The target is a fimbrial protein from Pantoea, or possibly one domain of it: MELARPEEPGGVLTFIPDKTDGTQGEIAGQGNNVVPYRIDGAEWKDSRWVAKNTAPMMLILNPGQQKLKPGTYSGTLNVKLDIP

The starting binder is a 122-residue nanobody: QVQLVESGGGLVQAGASLRLSCAASGSYSSNGDSINGWYRQAPGKQRELVAAIGNIDDYTNYADSVKGRFTISRDRAKNMVYLQMNSLKPEDTAVYYCNFLDFSGGILTFSWGQGTQVTVSS

Co-folded model of the target and the binder:
Amino acid sequence: MELARPEEPGGVLTFIPDKTDGTQGEIAGQGNNVVPYRIDGAEWKDSRWVAKNTAPMMLILNPGQQKLKPGTYSGTLNVKLDIP
Amino acid sequence: QVQLVESGGGLVQAGASLRLSCAASGSYSSNGDSINGWYRQAPGKQRELVAAIGNIDDYTNYADSVKGRFTISRDRAKNMVYLQMNSLKPEDTAVYYCNFLDFSGGILTFSWGQGTQVTVSS
């Protein structure tokens, strides 16, 4: 999955998940189910992803072996851009 | 809320082609960064990304195992997403799931369909 990339080189993007198990972001499912996800192209540290704003990145869902019901799932992912 | 219905799966011989379709209906969120994708899951395996296509610049991403054989595309007027699968191999056998992901205003939303079975015999 593609994330928006800012036009300004030299910036740093930080993606801060609202929910995490300490290794990946999590989107709440129905009941107690969660859907983990990661951002390929970004470095995970301190419960967040960090990348250069020009880096190609892809958000990848990692449901594992779970059977997920069809339907819509949502969560919060905060994004900050720091330009030196 | 977006509803997704996959179709086009079936049983084919190795080397054959199939085209999967995903019909999207319902209301979408506003004009965020969005991606359509196909994932697949074989029995006892993890669900894995196969292909994705972005909304803004039609950027595509493919799993290494399908590059050169599969092509994702869409028809925005019909709200359809397609996966053209050529040169199919037995290891492509799986349930294929259409996915819609939207990221707007800090809200990450995704939807899955019920899947369509693809079986490739040797």
């Amino acid at each position: 999955m593609e994330l928006a990339r800012p036009e300004e080189p030299g910036g740093v993007l930080t993606f801060i998940p609202d929910k995490t198990d300490g290794t990946q972001g999590e989107i709440a499912g129905q009941g107690n189910n969660v859907v983990p996800y990661r951002i390929d192209g970004a470095e995970w540290k301190d419960s967040r992803w960090v990348a250069k704003n020009t880096a190609p990145m892809m958000l990848i869902l990692n449901p594992g072996q779970q059977k997920l019901k069809p339907g819509t799932y949502s969560g919060t992912l905060n994004v900050k851009l720091d330009i030196p | 809320q977006v509803q997704l219905v996959e179709s086009g799966g079936g049983l084919v011989q190795a080397g054959a082609s199939l085209r999967l379709s995903c019909a999207a209906s319902g209301s979408y969120s506003s004009n965020g960064d969005s991606i359509n994708g196909w994932y697949r899951q074989a029995p006892g395996k993890q669900r894995e990304l196969v292909a994705a296509i972005g909304n803004i610049d039609d950027y595509t991403n493919y799993a290494d195992s399908v590059k050169g054989r599969f092509t994702i595309s869409r028809d925005r007027a019909k709200n359809m997403v397609y996966l053209q699968m050529n040169s199919l191999k037995p290891e492509d056998t799986a349930v294929y799931y259409c996915n819609f992901l939207d990221f707007s205003g800090g809200i990450l939303t995704f939807s899955w369909g019920q899947g369509t079975q693809v079986t490739v015999s040797s």

Numbering is sequential along each chain, with no antibody scheme. The site centres on two stretches of the target, M58 to L61 and G71 to V79. In the starting design, the binder's CDR3 pairs with the second stretch through backbone hydrogen bonds and reaches target I27 and Y37. The framework lies along target I60 to Q65, while CDR1 and CDR2 approach the target's N-terminus and M58. All structures here are computed, so every effect on binding is a prediction rather than a measurement.

Q: What happens when the starting binder receives I107W and F110E in CDR3?

A: It is predicted to bind far more weakly, and both replacements are dropped. Binder I107 only grazes target G75 and T76, but F110 nestles among target I27, V35, L61 and Y73. Burying a charge there would be costly, which makes glutamate the likelier cause. However, the design yields no reliable complex, and neither change is tested alone.

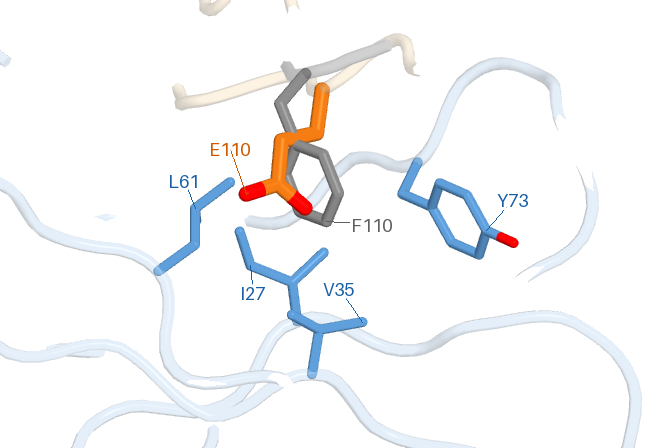
F110E, laid onto the earlier design's pose near target I27, V35, L61 and Y73, with the old side chain gray, the new one orange and target residues blue. In every panel, a dashed line is a polar contact in that particular model; a bond that most other predictions lack is treated as absent in the text.

Q: How does G54Y in the binder's CDR2 compare with the start?

A: It is a poorer predicted binder and is set aside. The glycine hardly reaches target E2, whereas tyrosine rests against M1 and E2 and hydrogen-bonds to the E2 backbone. Binder L101 meanwhile loses target M1. The ring may be rearranging the N-terminus without gaining anything useful.

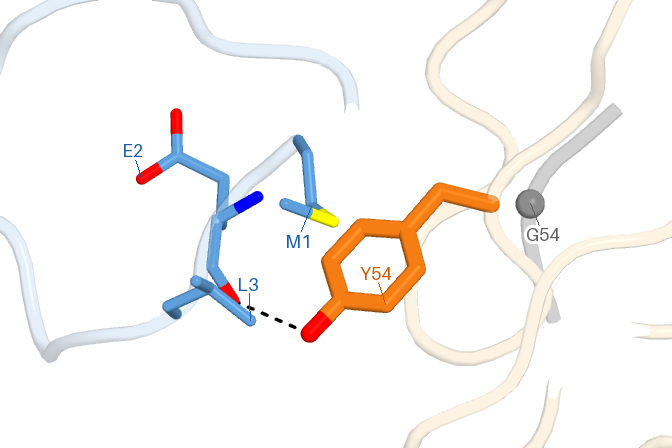
G54Y beside target M1, E2 and L3.

Q: What do D33Y in CDR1 and G54V in CDR2 do together?

A: The design is predicted to bind more tightly and becomes the best design so far. Binder D33 hydrogen-bonds to the backbone of target A4 but sits near the like-charged E2. Tyrosine gives up that bond, removes the charge and stays against target L3. Binder V54 brushes target M57 and M58, while binder Y59 gains target P56 and binder N61 bonds to target D40. Relief of repulsion may help, though the two replacements share the credit.

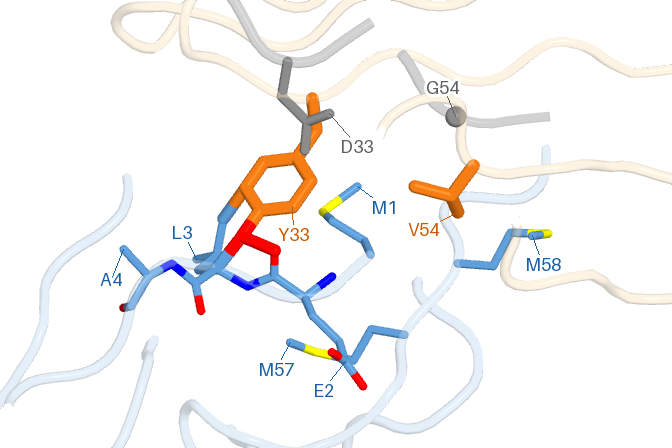
D33Y and G54V with target M1 to A4, M57 and M58.

Q: What follows from adding I107H and F110T in CDR3?

A: Predicted binding is about the same, so neither is kept. Binder 107 stays at the fringe of the interface. T110 loses side-chain contact with target V35 and Y73, but retains I27, L61 and the backbone bond to Y73. An aromatic ring appears dispensable here.

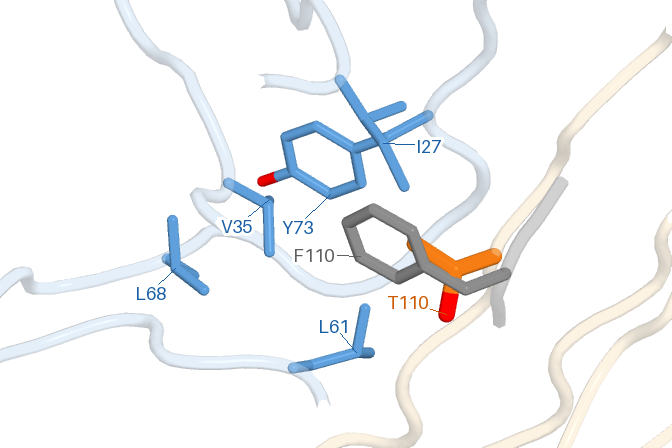
F110T among target I27, V35, L61, L68 and Y73.

Q: How does the binder fare with F110P alone?

A: It is a much poorer predicted binder, and phenylalanine stays. No dependable pose emerges, so the explanation rests on chemistry. Binder F110 pairs with the backbone of target Y73, and proline, which lacks an amide hydrogen, probably disrupts that pairing.

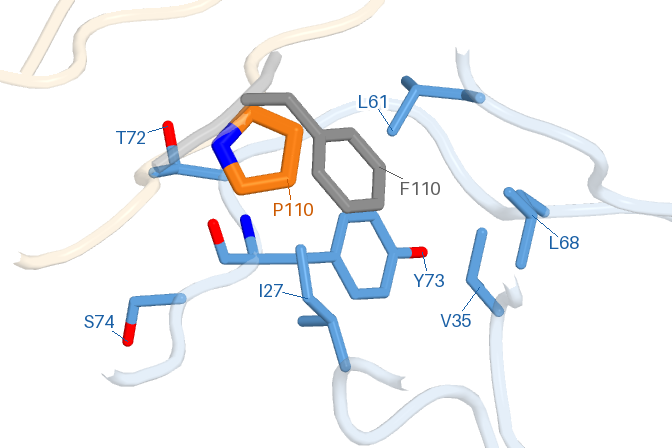
F110P, laid onto the earlier design's pose beside target I27, L61 and T72 to S74.

Q: What is the effect of L101V in the binder's CDR3?

A: The design is predicted to bind more tightly, and V101 is carried forward. In the best design so far, the leucine presses against target L59 and L61. Valine only skims them, while binder T109 gains target T72. A shorter, beta-branched side chain may let CDR3 settle more comfortably against the target strand.

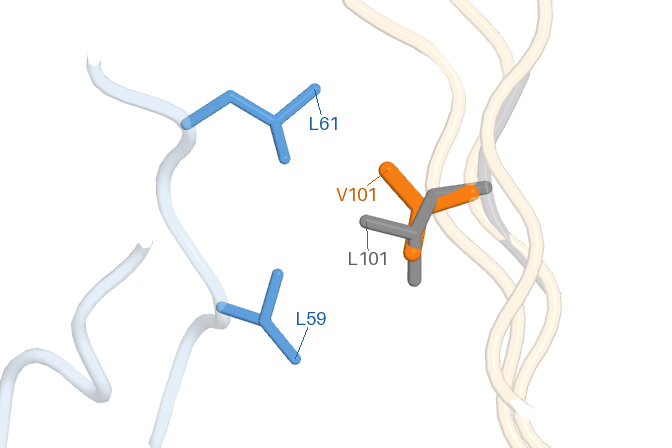
L101V next to target L59 and L61.

Q: What comes of combining I35Y in CDR1 with V101H and F110L in CDR3?

A: Predicted binding is far weaker, and all three are discarded. Binder I35 and V101 both lie by target L59, so two larger, more polar rings could crowd that hydrophobic spot. Leucine also changes the shape offered to target I27 and L61. With no trustworthy complex, the cause cannot be narrowed down.

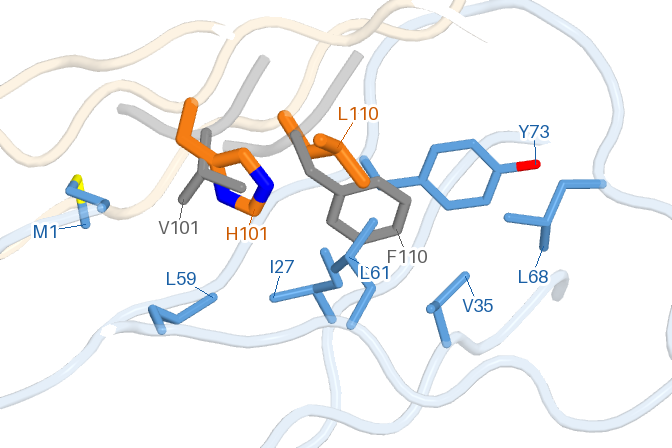
F110L and V101H with target I27, V35, L59, L61 and Y73.

Q: What does I107K do in the binder's CDR3?

A: It leaves predicted binding essentially unchanged and is not adopted. Isoleucine lightly touches target G75 and T76, and lysine does the same with S74 and G75. Side chains alternate faces along a strand, and this one probably points toward solvent, where a charge costs little.

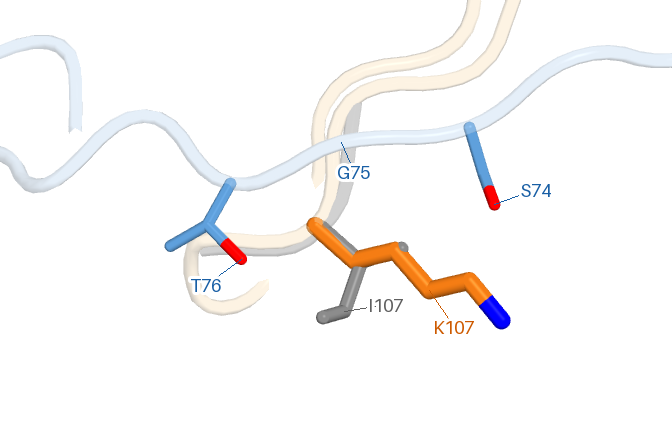
I107K alongside target S74, G75 and T76.

Q: And N31S in the binder's CDR1?

A: The design is neither a better nor a poorer predicted binder, so N31 remains. Neither side chain makes lasting contact with the target. Small shifts elsewhere, such as binder Q1 meeting target T72, have no evident net effect.

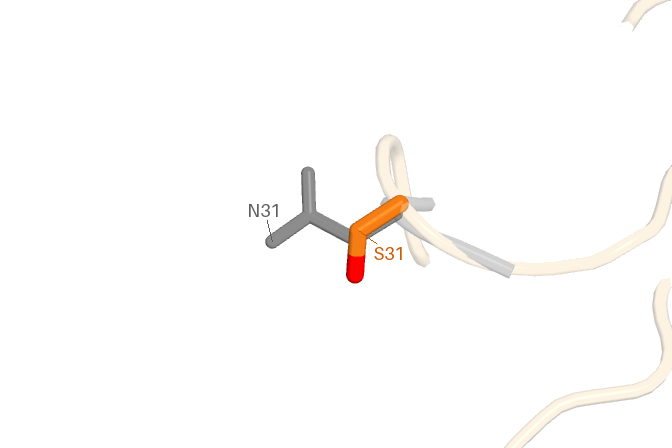
N31S, with no target residue close enough to be drawn.

Q: How does A52V in CDR2 affect the binder?

A: It is predicted to bind much more weakly, and alanine is retained. Binder A52 fits against target M58, but the larger valine makes only glancing contact, and binder Y59 loses target M57. The extra methyl groups may push this face of CDR2 out of position.

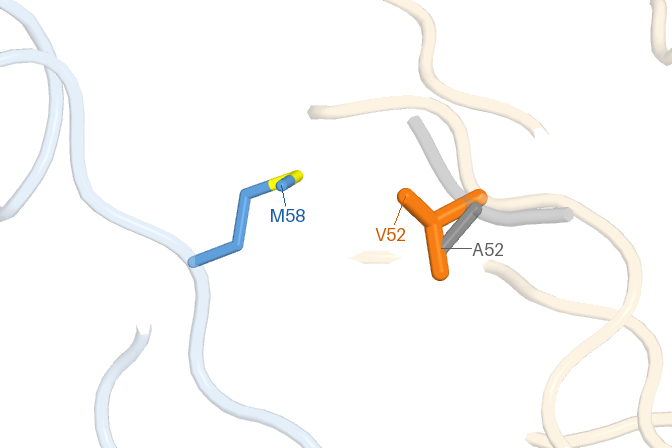
A52V facing target M58.

Q: What results from Y33I, I53W and G106A, one in each CDR?

A: This is a far poorer predicted binder, and none of the three is kept. By now, binder Y33 hydrogen-bonds to the backbones of target M57 and L59. Isoleucine cannot do so and keeps only target L3. Binder W53 loses the isoleucine's faint contact with target M58, while A106 preserves the backbone bond to target L77. The missing tyrosine bonds are a plausible cause, but the other replacements may contribute.

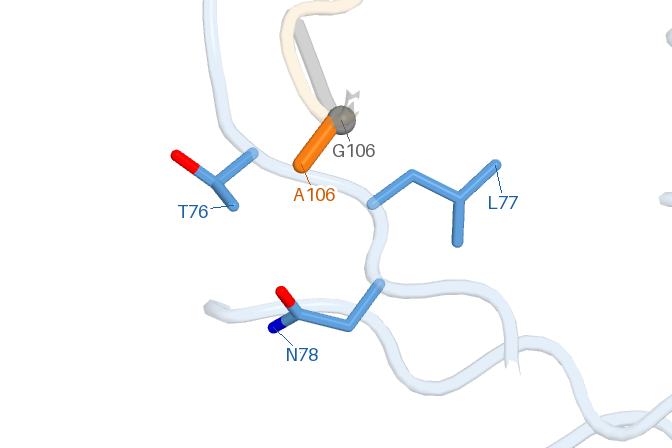
G106A beside target T76, L77 and N78.

Q: What happens with I35A in the binder's CDR1?

A: Tighter binding is predicted, making this the best design so far. Alanine gives up the isoleucine's contact with target L59. In exchange, binder Y33 settles against target M58 and L59, though it loses its bond to M57, and binder V101 also closes on L59. Trimming one side chain seems to make room for its neighbours.

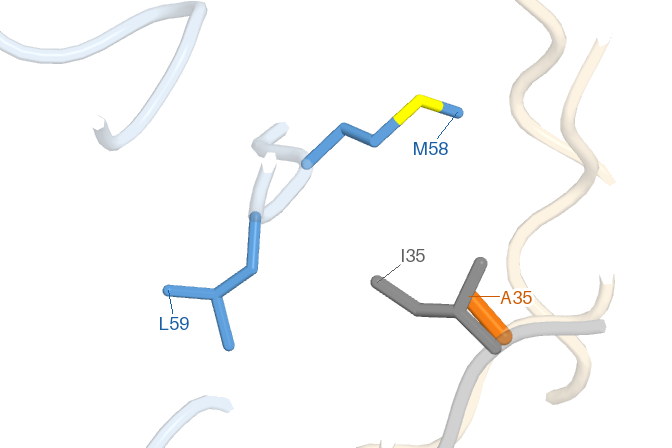
I35A near target M58 and L59.

Q: How do G105L and L108Y in CDR3 change the design?

A: It is predicted to bind far more weakly, so both are left behind. Binder L108 contacts target Y37. Tyrosine adds I27, L59 and L61 and keeps the backbone bond to G75, but binder F103 loses target F15 and L59. The ring may displace F103. Alternatively, the loop may need glycine's flexibility at 105, where neither residue engages the target.

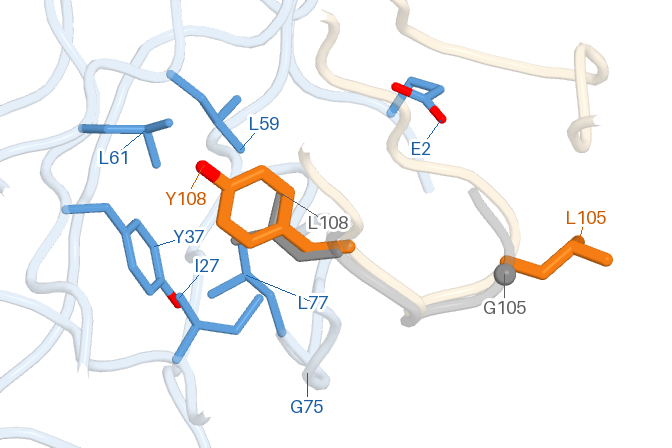
L108Y and G105L with target I27, Y37, L59, L61, G75 and L77.

Q: What about Y33I in CDR1 paired with G105S in CDR3?

A: Predicted binding is much weaker, and the pair is rejected. Binder Y33 touches target L3, M58 and L59 and bonds to the L59 backbone, all of which isoleucine loses. Binder A52 and V54 also leave target M58, while position 105 stays clear of the target. Both designs containing Y33I fare badly, but so do both that replace G105, so neither effect is isolated.

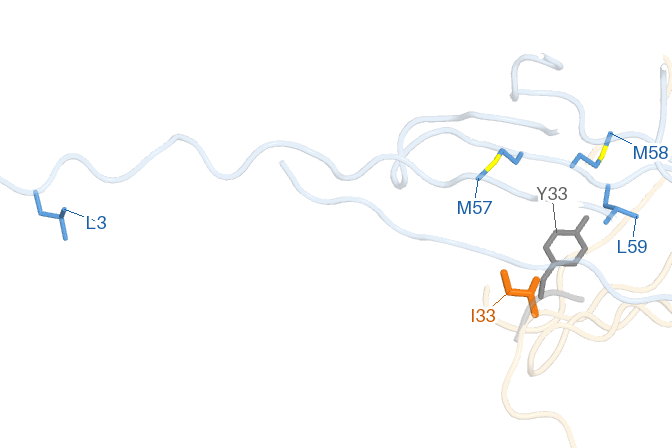
Y33I with target L3, M57, M58 and L59.

Q: What is the outcome of D102L, F103L and F110V in CDR3?

A: The design is a better predicted binder, and all three are carried forward. Binder L103 keeps target F15, L77 and V79 while releasing L3 and L59. V110 retains target I27, L61 and the backbone bond to Y73. Position 102 loses a charge but has no persistent target contact either way. Smaller hydrophobic side chains evidently suffice, although the contacts do not reveal which change helps.

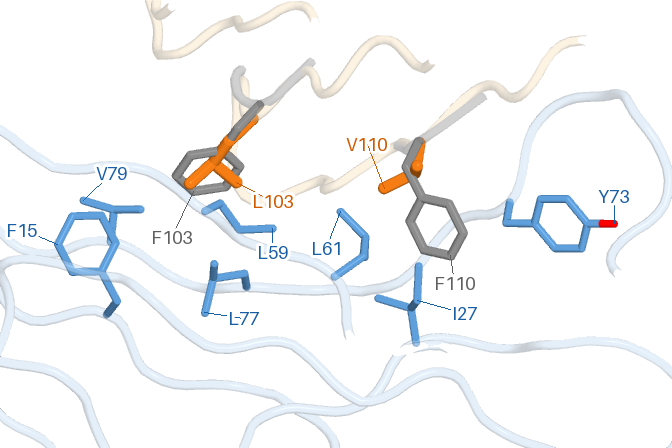
F110V and F103L among target F15, I27, L61, Y73, L77 and V79.

Q: What does the binder make of T109N in CDR3?

A: Predicted binding holds about level, and threonine stays. Asparagine maintains the contact with target T72 and adds a hydrogen bond to target S74. An exposed bond like this may do little more than replace one to water.

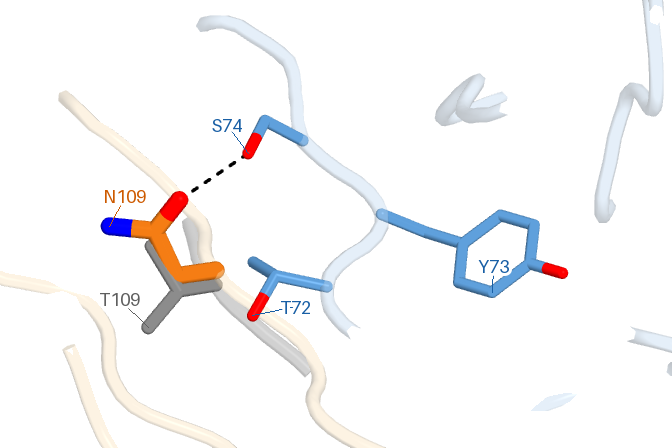
T109N beside target T72, Y73 and S74.

Q: How does V110P in CDR3 compare with the best design so far?

A: It is predicted to bind far more weakly and is dropped. Proline still touches target I27 and L61 and rests against Y73, but the backbone bond to Y73 disappears. Binder L103 also loses target F15, and binder L108 loses target L77. Together with F110P, this suggests that the strand pairing matters more than the exact side chain.

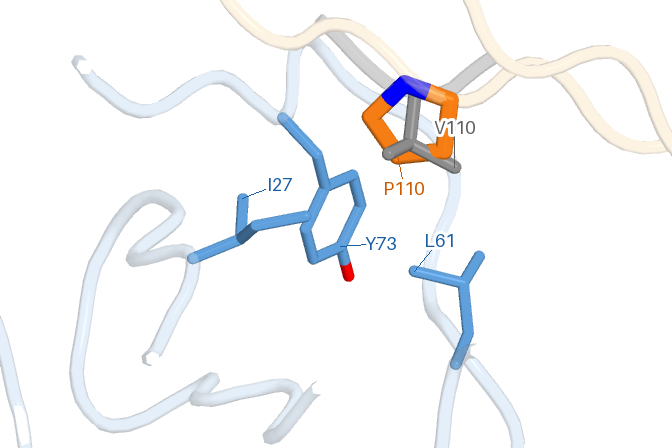
V110P against target I27, L61 and Y73.

Q: What does Y59R do in the binder's CDR2?

A: It makes a much poorer predicted binder, so tyrosine is kept. Binder Y59 lies across target P56, M57 and M58. Arginine instead forms a salt bridge with target E2, close to the like-charged R5. Binder Y33 and Y39 lose their bonds to the backbones of target L59 and L61, respectively. The salt bridge apparently cannot repay that wider disruption.

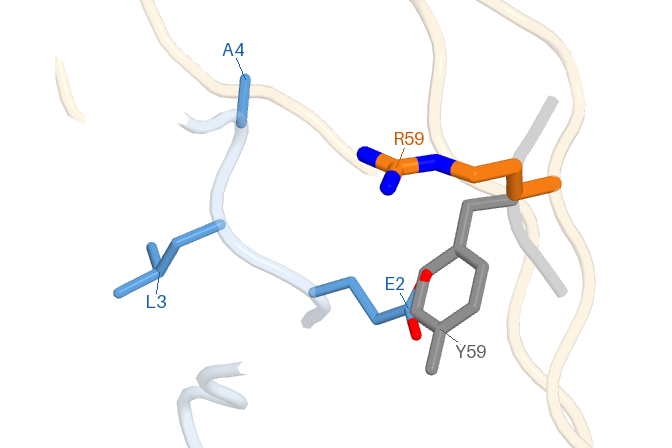
Y59R, with the old binder laid onto the new pose near target E2, L3 and A4.

The overall best design carries D33Y, I35A, G54V, L101V, D102L, F103L and F110V. It has a confidently modelled interface and is predicted to bind far more tightly than the start.

Its sequence is: QVQLVESGGGLVQAGASLRLSCAASGSYSSNGYSANGWYRQAPGKQRELVAAIVNIDDYTNYADSVKGRFTISRDRAKNMVYLQMNSLKPEDTAVYYCNFVLLSGGILTVSWGQGTQVTVSS

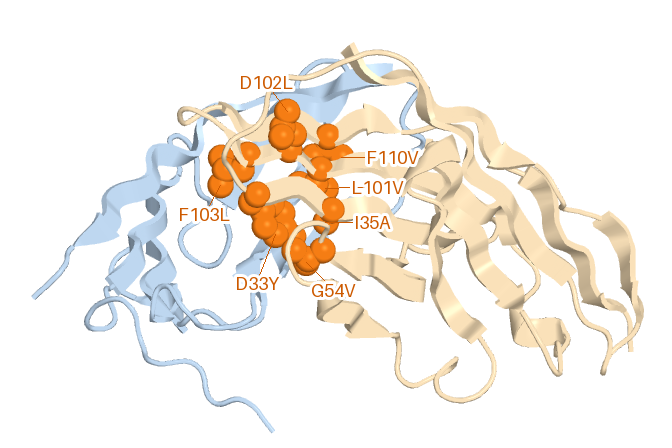
The whole final complex, with the target pale blue, the binder pale orange and the side chains that differ from the start as orange spheres.

For this target, the predictions favor a CDR3 that extends the target's sheet, with binder G106, L108, V110 and framework W112 bonded to the backbones of target L77, G75, Y73 and G71. Moderate hydrophobic side chains suit the adjoining surface: binder L103 against target F15, L77 and V79, L108 against I27, Y37, L59 and L77, and V110 against I27 and L61. Binder 107 and 109 tolerate the polar replacements tried.

Along target M58 to L61, the predictions favor binder tyrosines at 33, 39 and 59, the first two bonding to the target's backbone, with small residues at 35, 52 and 101 leaving room. Binder Q41, G44 and R47 add hydrogen bonds to the target's G64 to Q66 loop.

They disfavor proline at binder 110, extra bulk at 52, and tyrosine at 54 or arginine at 59, both of which reach toward the target's N-terminus. Charge at binder 110, a ring at 108 and loss of Y33 or G105 also look risky, though each is seen only alongside other replacements.